Editing a minibinder against RaiA

The surface covered by this binder was made of a helix near the target's C terminus and two neighbouring loops, with hydrophobic side chains lying among positively charged ones. The target was the ribosome-associated translation inhibitor RaiA from the Bacteroidota/Chlorobiota group, and the binder was a helical miniprotein of 85 residues.

Target sequence: MQLRITARHFHAPEELQAHIRERIQALTRFYDGITSAHVVLTKRNGPTGGRHAEVILNVYRQQLTAEASAPTHQEAVDRCAEHLRRQLLKYKDKLRSVQQQAHR

Starting binder sequence: MSLKERIYNFVSRNLEPLREEAKKDGKRAEKAIEAMVKKEFPDVSEERLELFLYAFHYFLFGPSSEDDPDISIEDFARQGEKLLQ

The predicted pose of the binder on its target:
Amino acid sequence: MQLRITARHFHAPEELQAHIRERIQALTRFYDGITSAHVVLTKRNGPTGGRHAEVILNVYRQQLTAEASAPTHQEAVDRCAEHLRRQLLKYKDKLRSVQQQAHR
Amino acid sequence: MSLKERIYNFVSRNLEPLREEAKKDGKRAEKAIEAMVKKEFPDVSEERLELFLYAFHYFLFGPSSEDDPDISIEDFARQGEKLLQ
């Protein structure tokens, strides 16, 4: 899985990048056909914690996306990963159900 | 040779090479999968090939835990035959 991390208008510390790689790579446990991932990190000023993450996964003929805000980018990415876990499981169900639809 | 036997032989020949290629380069593997399937079944409509490609991606990459049922190559060939007909 190719993983790209983009930090807009700041430098992401190495510890943050390592956390992101670990959490996003762990998604392959749920579906092993993720071709690429892109993580976009933004700092936002505001009452809700000010750290935003967007994660985009590419799979066969589909993109899966999640975004979250949190007090830290680590937490924002963790929330994205949990959303993507559910989306990957739903995507697997879609792939599996194609065979059932051929019977109809 | 029956369509099921053709699918069985195709999958048996390509399963491990395609999984290994996907570990190295996911985009190249995806292109190879599509090209190889189209070449193997040239008389099948684009609509039927698309159904088969979704099922084949599940077979290649979907099972990842004890909650996912293990499907044999023979089981996949039987299912794939229905998709291509």

Every structure here was computed, and every effect came from a model's rating of the interface rather than from a measurement.

At the start, the binder's third helix made most of the contacts, reaching target Y31, D32 and G33 in one loop, Y60 and R61 in the other, and the helical stretch from K92 to Q99. The binder's second and fourth helices and the loop after the third supplied the rest.

Mutant 1. The edit G62W was predicted to impair binding severely. In the starting design, our first baseline, this glycine ended the third helix, and its backbone formed a hydrogen bond with target K92. With tryptophan there, the binder could not be placed reliably. Perhaps the site had no room for a large ring, or needed a backbone shape that glycine adopts easily. The glycine stayed.

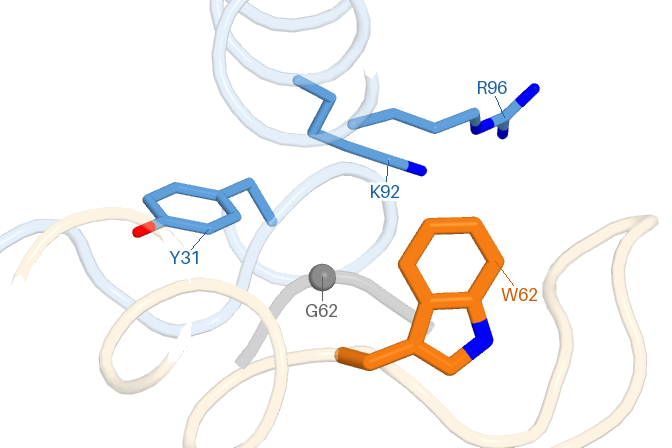
G62W is shown near target Y31, K92 and R96, with the old side chain in gray, the new one in orange and target residues in blue. Throughout, dashed lines are the polar contacts of just the one model drawn; only those that persist from model to model count as bonds in the text.

Mutant 2. K82R, in the fourth helix, was predicted to be neutral. The lysine had grazed target H103, and the arginine only brushed target R104, so one peripheral positive charge replaced another. Elsewhere, binder Y58 gained a hydrogen bond and D68 a salt bridge, both with target R96, to no evident advantage. The baseline was unchanged.

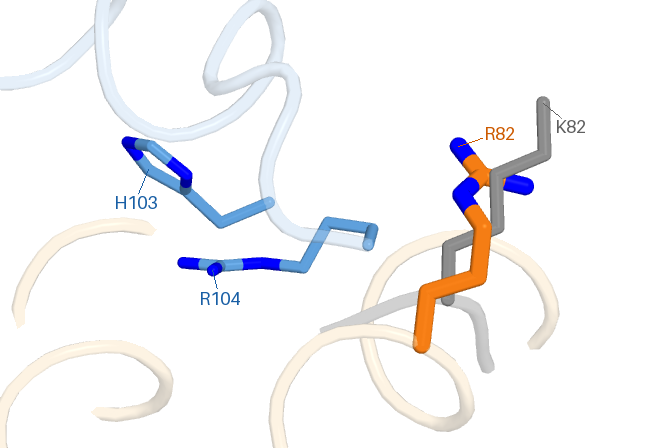
K82R is shown with target H103 and R104.

Mutant 3. For D70P, the prediction was improved binding. Neither residue at this loop position made lasting contact with the target. Binder Y58 and D68 gained their links to target R96, but the neutral K82R had produced the same links, so they hardly explained the result. Proline restricts the backbone and may have steadied the loop. This mutant became the baseline.

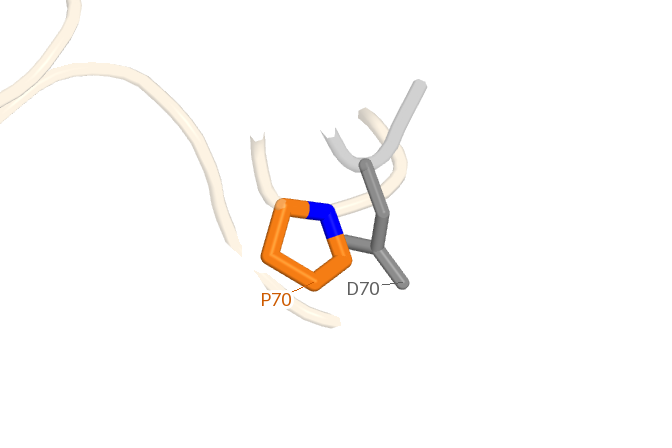
D70P is shown with no target residue near enough to be drawn.

Mutant 4. Y58F, in the third helix, was predicted to be deleterious. The tyrosine had rested against target L95 and R96 and hydrogen-bonded to R96. Phenylalanine touched target K92 and Q99 as well, but lacked the hydroxyl and lost that bond. Also gone were binder E34's salt bridge to target R61, L51's contact with target V98 and Q79's hydrogen bond to target Q99, so the cost may have been spread across the interface. The tyrosine was retained.

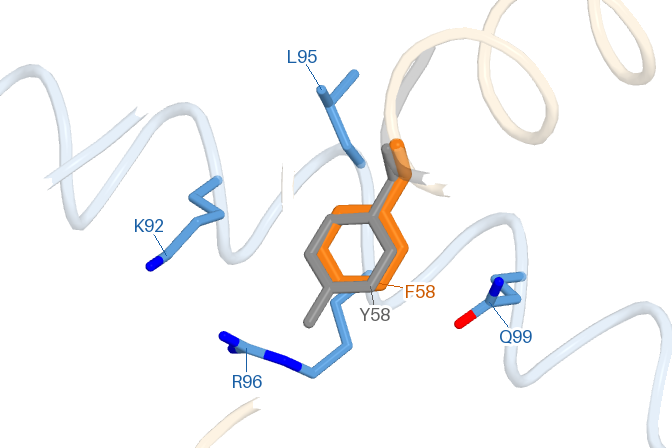
Y58F is shown among target K92, L95, R96 and Q99.

Mutant 5. One helical turn earlier, Y54D was predicted to impair binding. The tyrosine had spanned target Y60, L95 and V98. Aspartate kept the last two and formed a salt bridge with target R61, but lost Y60, while binder E34 gave up its own bridge to that arginine. Binder Y58 gained contact with target Q99 and lost its bond to R96. A charge probably suited this hydrophobic patch poorly, and the edit was dropped.

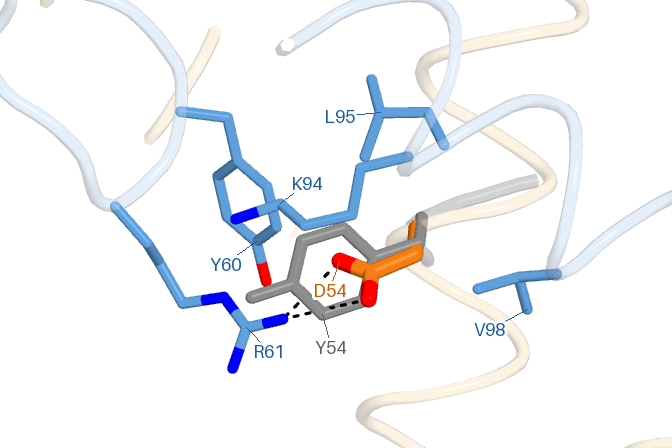
Y54D is shown with target Y60, R61, K94, L95 and V98.

Mutant 6. Together, E34N and L51N were predicted to be strongly deleterious. Binder E34, in the second helix, had paired with target R61, and L51, in the third, had leaned on target V98. The asparagines merely skimmed target Y60 and V98, respectively. The binder shifted, and its Y58 and Q79 lost their hydrogen bonds to the target. The missing charge, the missing hydrophobic contact or both could have been responsible. Neither edit was kept.

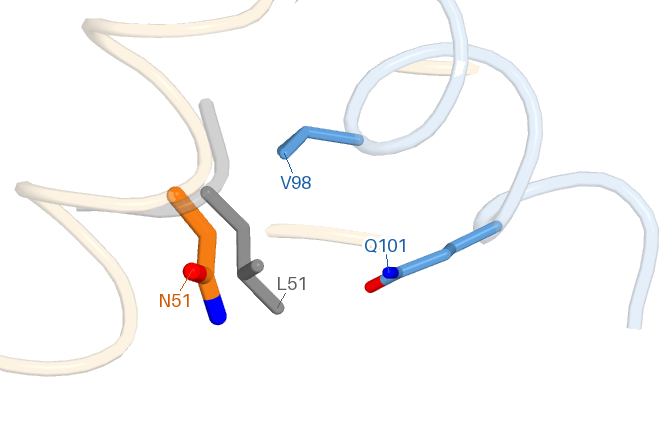
L51N is shown beside target V98 and Q101.

Mutant 7. Q79T, in the fourth helix, was predicted to be beneficial. The glutamine had lain against target Q99 and hydrogen-bonded to it. Threonine still touched Q99 but bonded to target H103, one turn farther along. Its short, hydroxyl-bearing side chain may have fitted the gap between the two helices better. Q79T joined D70P in the baseline.

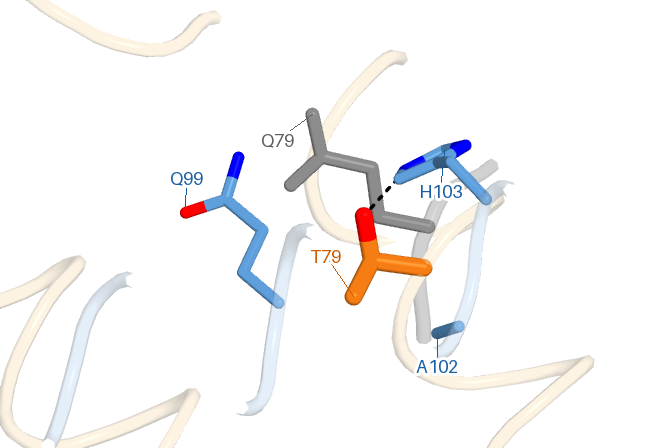
Q79T is shown with target Q99, A102 and H103.

Mutant 8. With L53F, predicted binding stayed about the same. Leucine at this third-helix position had sat against target Y60, and phenylalanine did likewise. The larger ring found no new partner, which suggested that either hydrophobic side chain could serve. The baseline kept its leucine.

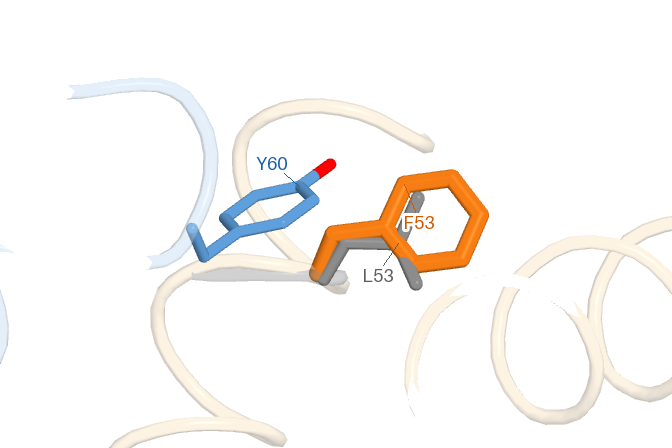
L53F is shown next to target Y60.

Mutant 9. The pair E50D and L83I was predicted to impair binding. At binder position 50, the shorter aspartate preserved the salt bridge to target R61 but no longer lay along that side chain. In the fourth helix, leucine had reached target V98 and A102, whereas isoleucine reached only A102. Both conservative edits thus gave up some packing, though their effects could not be separated. The baseline stood.

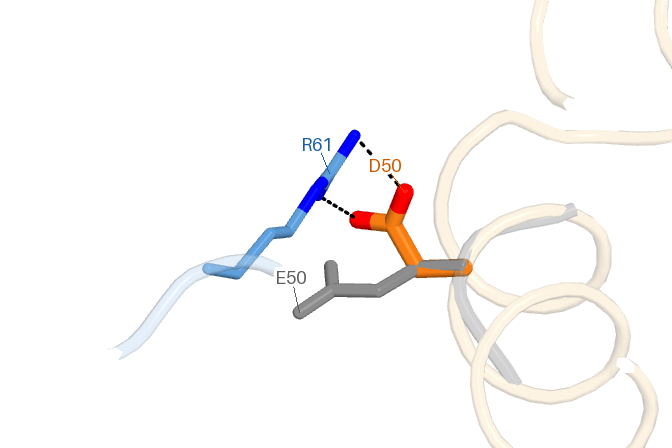
E50D is shown with target R61.

Mutant 10. F61R was predicted to be highly deleterious. Binder F61 had covered target Y31, D32 and G33, with a hydrogen bond between its backbone and that of D32. The mutant gave no dependable arrangement of the complex, so its contacts could not be read. A flexible, charged side chain was presumably a poor substitute for a flat ring against this loop. The edit was discarded.

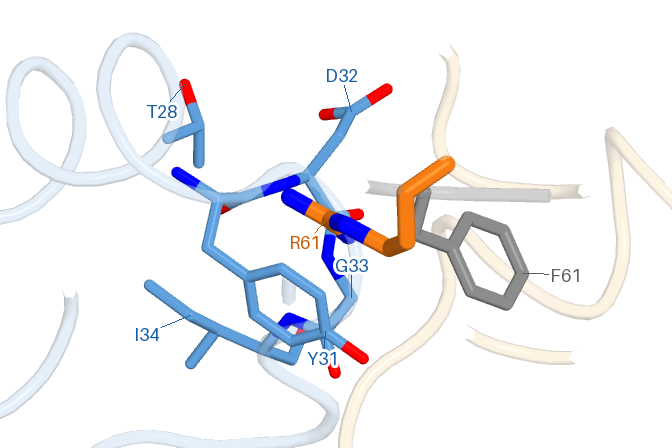
F61R is shown with the mutant laid onto the earlier design's pose, near target T28, Y31, D32, G33 and I34.

Mutant 11. Combining K27A with Y54L was predicted to improve binding. Binder K27, in the second helix, had made glancing contact with target Q2, T35 and S36, and alanine just grazed T35. In this baseline, binder Y54 touched target Y60 and L95; leucine kept both and added V98. Unlike aspartate, it offered that patch a nonpolar surface, a plausible source of the gain, although K27A may have contributed. Both edits were carried forward.

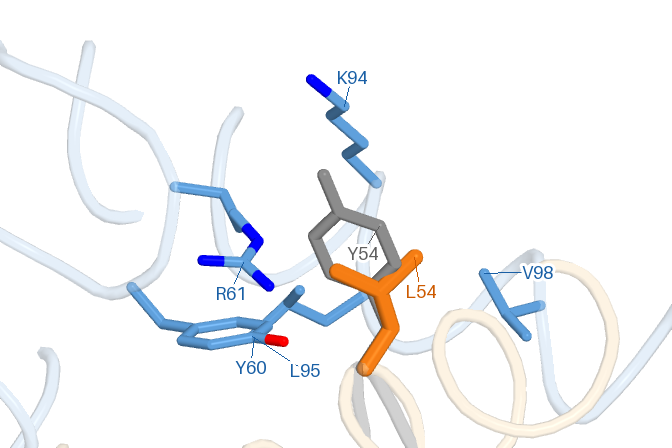
Y54L is shown among target Y60, R61, K94, L95 and V98.

Mutant 12. For D25S with E50Q, the predicted effect was deleterious. Binder D25, in a loop, had lightly touched target Q2, and serine had no consistent partner. Glutamine at binder position 50 hydrogen-bonded to target Y60 and R61 and still lay against R61, but lost glutamate's salt bridge and its packing with Y60. The charge pair may have mattered, though this double mutant could not establish that. Both edits were set aside.

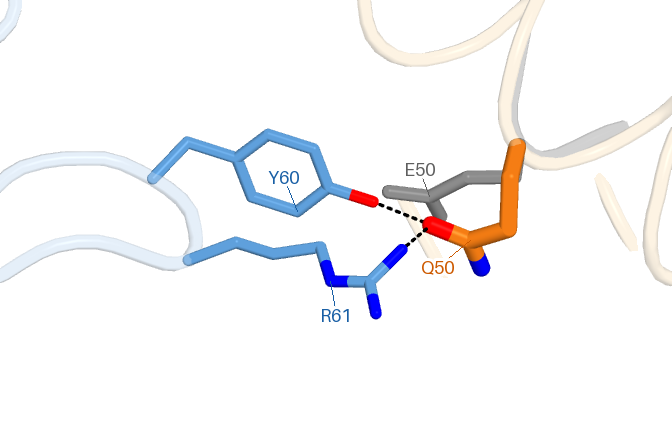
E50Q is shown beside target Y60 and R61.

Mutant 13. Binding was predicted to be impaired by E30A together with I71L. Binder E30, in the second helix, had stretched across target T35 and Y60, while alanine scarcely reached T35. In the loop, leucine made fuller contact with target Q99 than isoleucine had, but binder Y58 lost its hydrogen bond to target R96. The losses may have outweighed the added contact, and the baseline remained as it was.

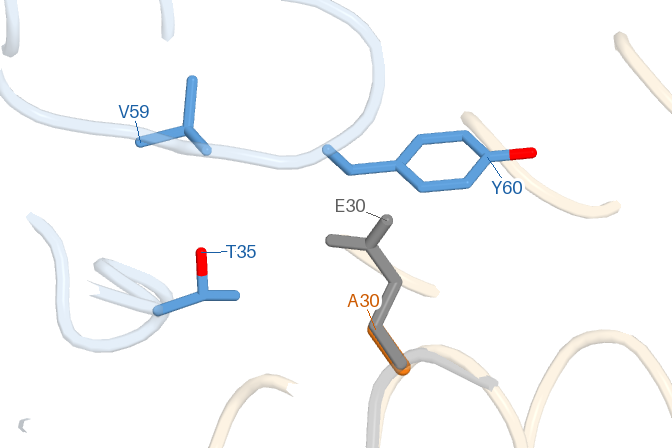
E30A is shown with target T35, V59 and Y60.

Mutant 14. G26H with T79D was predicted to impair binding greatly. The binder took up a different pose altogether: its position 26 moved from the edge of target T35 to H103, and its position 79 left target Q99 and H103 for Y60. Added bulk in the second helix or a new charge in the fourth might have disfavored the earlier arrangement. Neither edit went forward.

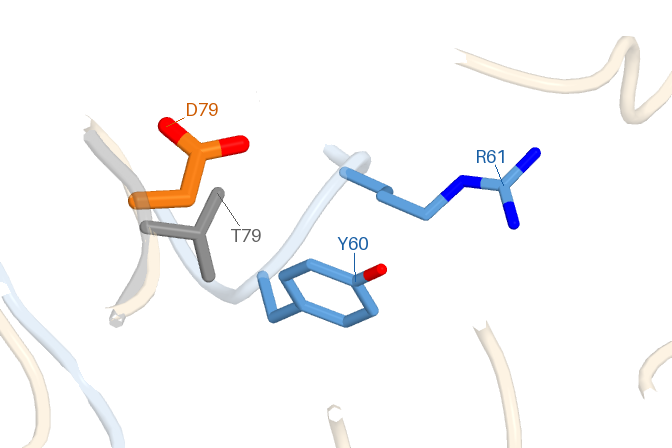
T79D is shown near target Y60 and R61, with the old binder laid onto the new pose.

Mutant 15. P63A with K82L was predicted to be beneficial. Binder K82 had by now settled against target A102, and leucine covered both A102 and H103. Binder position 63 had no regular contact before or after, yet nearby S65 gained a hydrogen bond to the backbone of target F30, and E66 met target R29 through packing and a bond between backbones. Removing the proline may have let the loop approach, though neither edit was tested alone. Binder Y58 lost its bond to target R96, which was evidently dispensable here. Both edits entered the baseline.

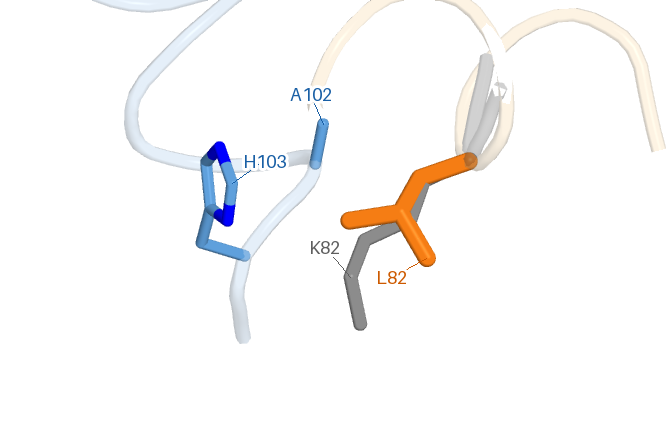
K82L is shown with target A102 and H103.

Mutant 16. The combination of A27N and F61W was predicted to be neutral. Binder A27 had only brushed target T35, whereas asparagine hydrogen-bonded to target Q2. Tryptophan reproduced phenylalanine's contacts with target Y31, D32 and G33, including the backbone bond. That loop appeared to accept another aromatic ring, unless the two edits had offsetting effects. The baseline did not change.

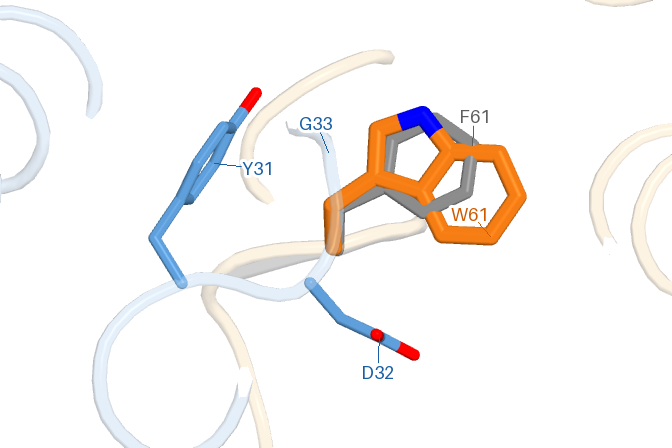
F61W is shown beside target Y31, D32 and G33.

The best design overall was mutant 15, which carried K27A, Y54L, P63A, D70P, Q79T and K82L. It was predicted to bind far better than the starting design, and its interface was modelled with confidence.

Final binder sequence: MSLKERIYNFVSRNLEPLREEAKKDGARAEKAIEAMVKKEFPDVSEERLELFLLAFHYFLFGASSEDDPPISIEDFARTGELLLQ

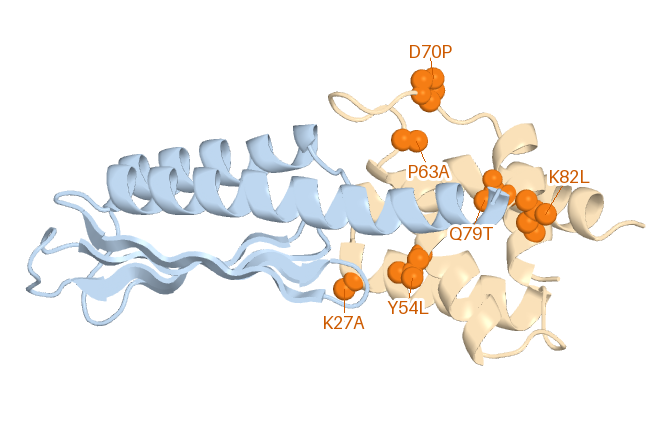
The whole final complex is shown with the target in pale blue, the binder in pale orange and the side chains that differ from the start as orange spheres.

So what did RaiA want from a binder? The predictions favored a hydrophobic centre, with binder L51, L53 and L54 covering target Y60, L95 and V98, tyrosine at 58 against the target helix, and an aromatic ring at 61 on the target's Y31 to G33 loop. Around it they favored long acidic side chains: binder E34 and E50 paired with target R61, and E30 reaching target Y60. On the fourth helix, threonine at 79 and leucines at 82 and 83 suited the target stretch from V98 to H103. The preferred binder loop had alanine at 63 and proline at 70, with E66 and D68 facing target R29, K92 and R96.

The predictions argued against bulk at binder position 62, an acid at 54 and arginine at 61. Less certainly, since these edits came in pairs, they also argued against shortening or neutralizing the interface glutamates, making 51 polar, and placing histidine at 26 or aspartate at 79.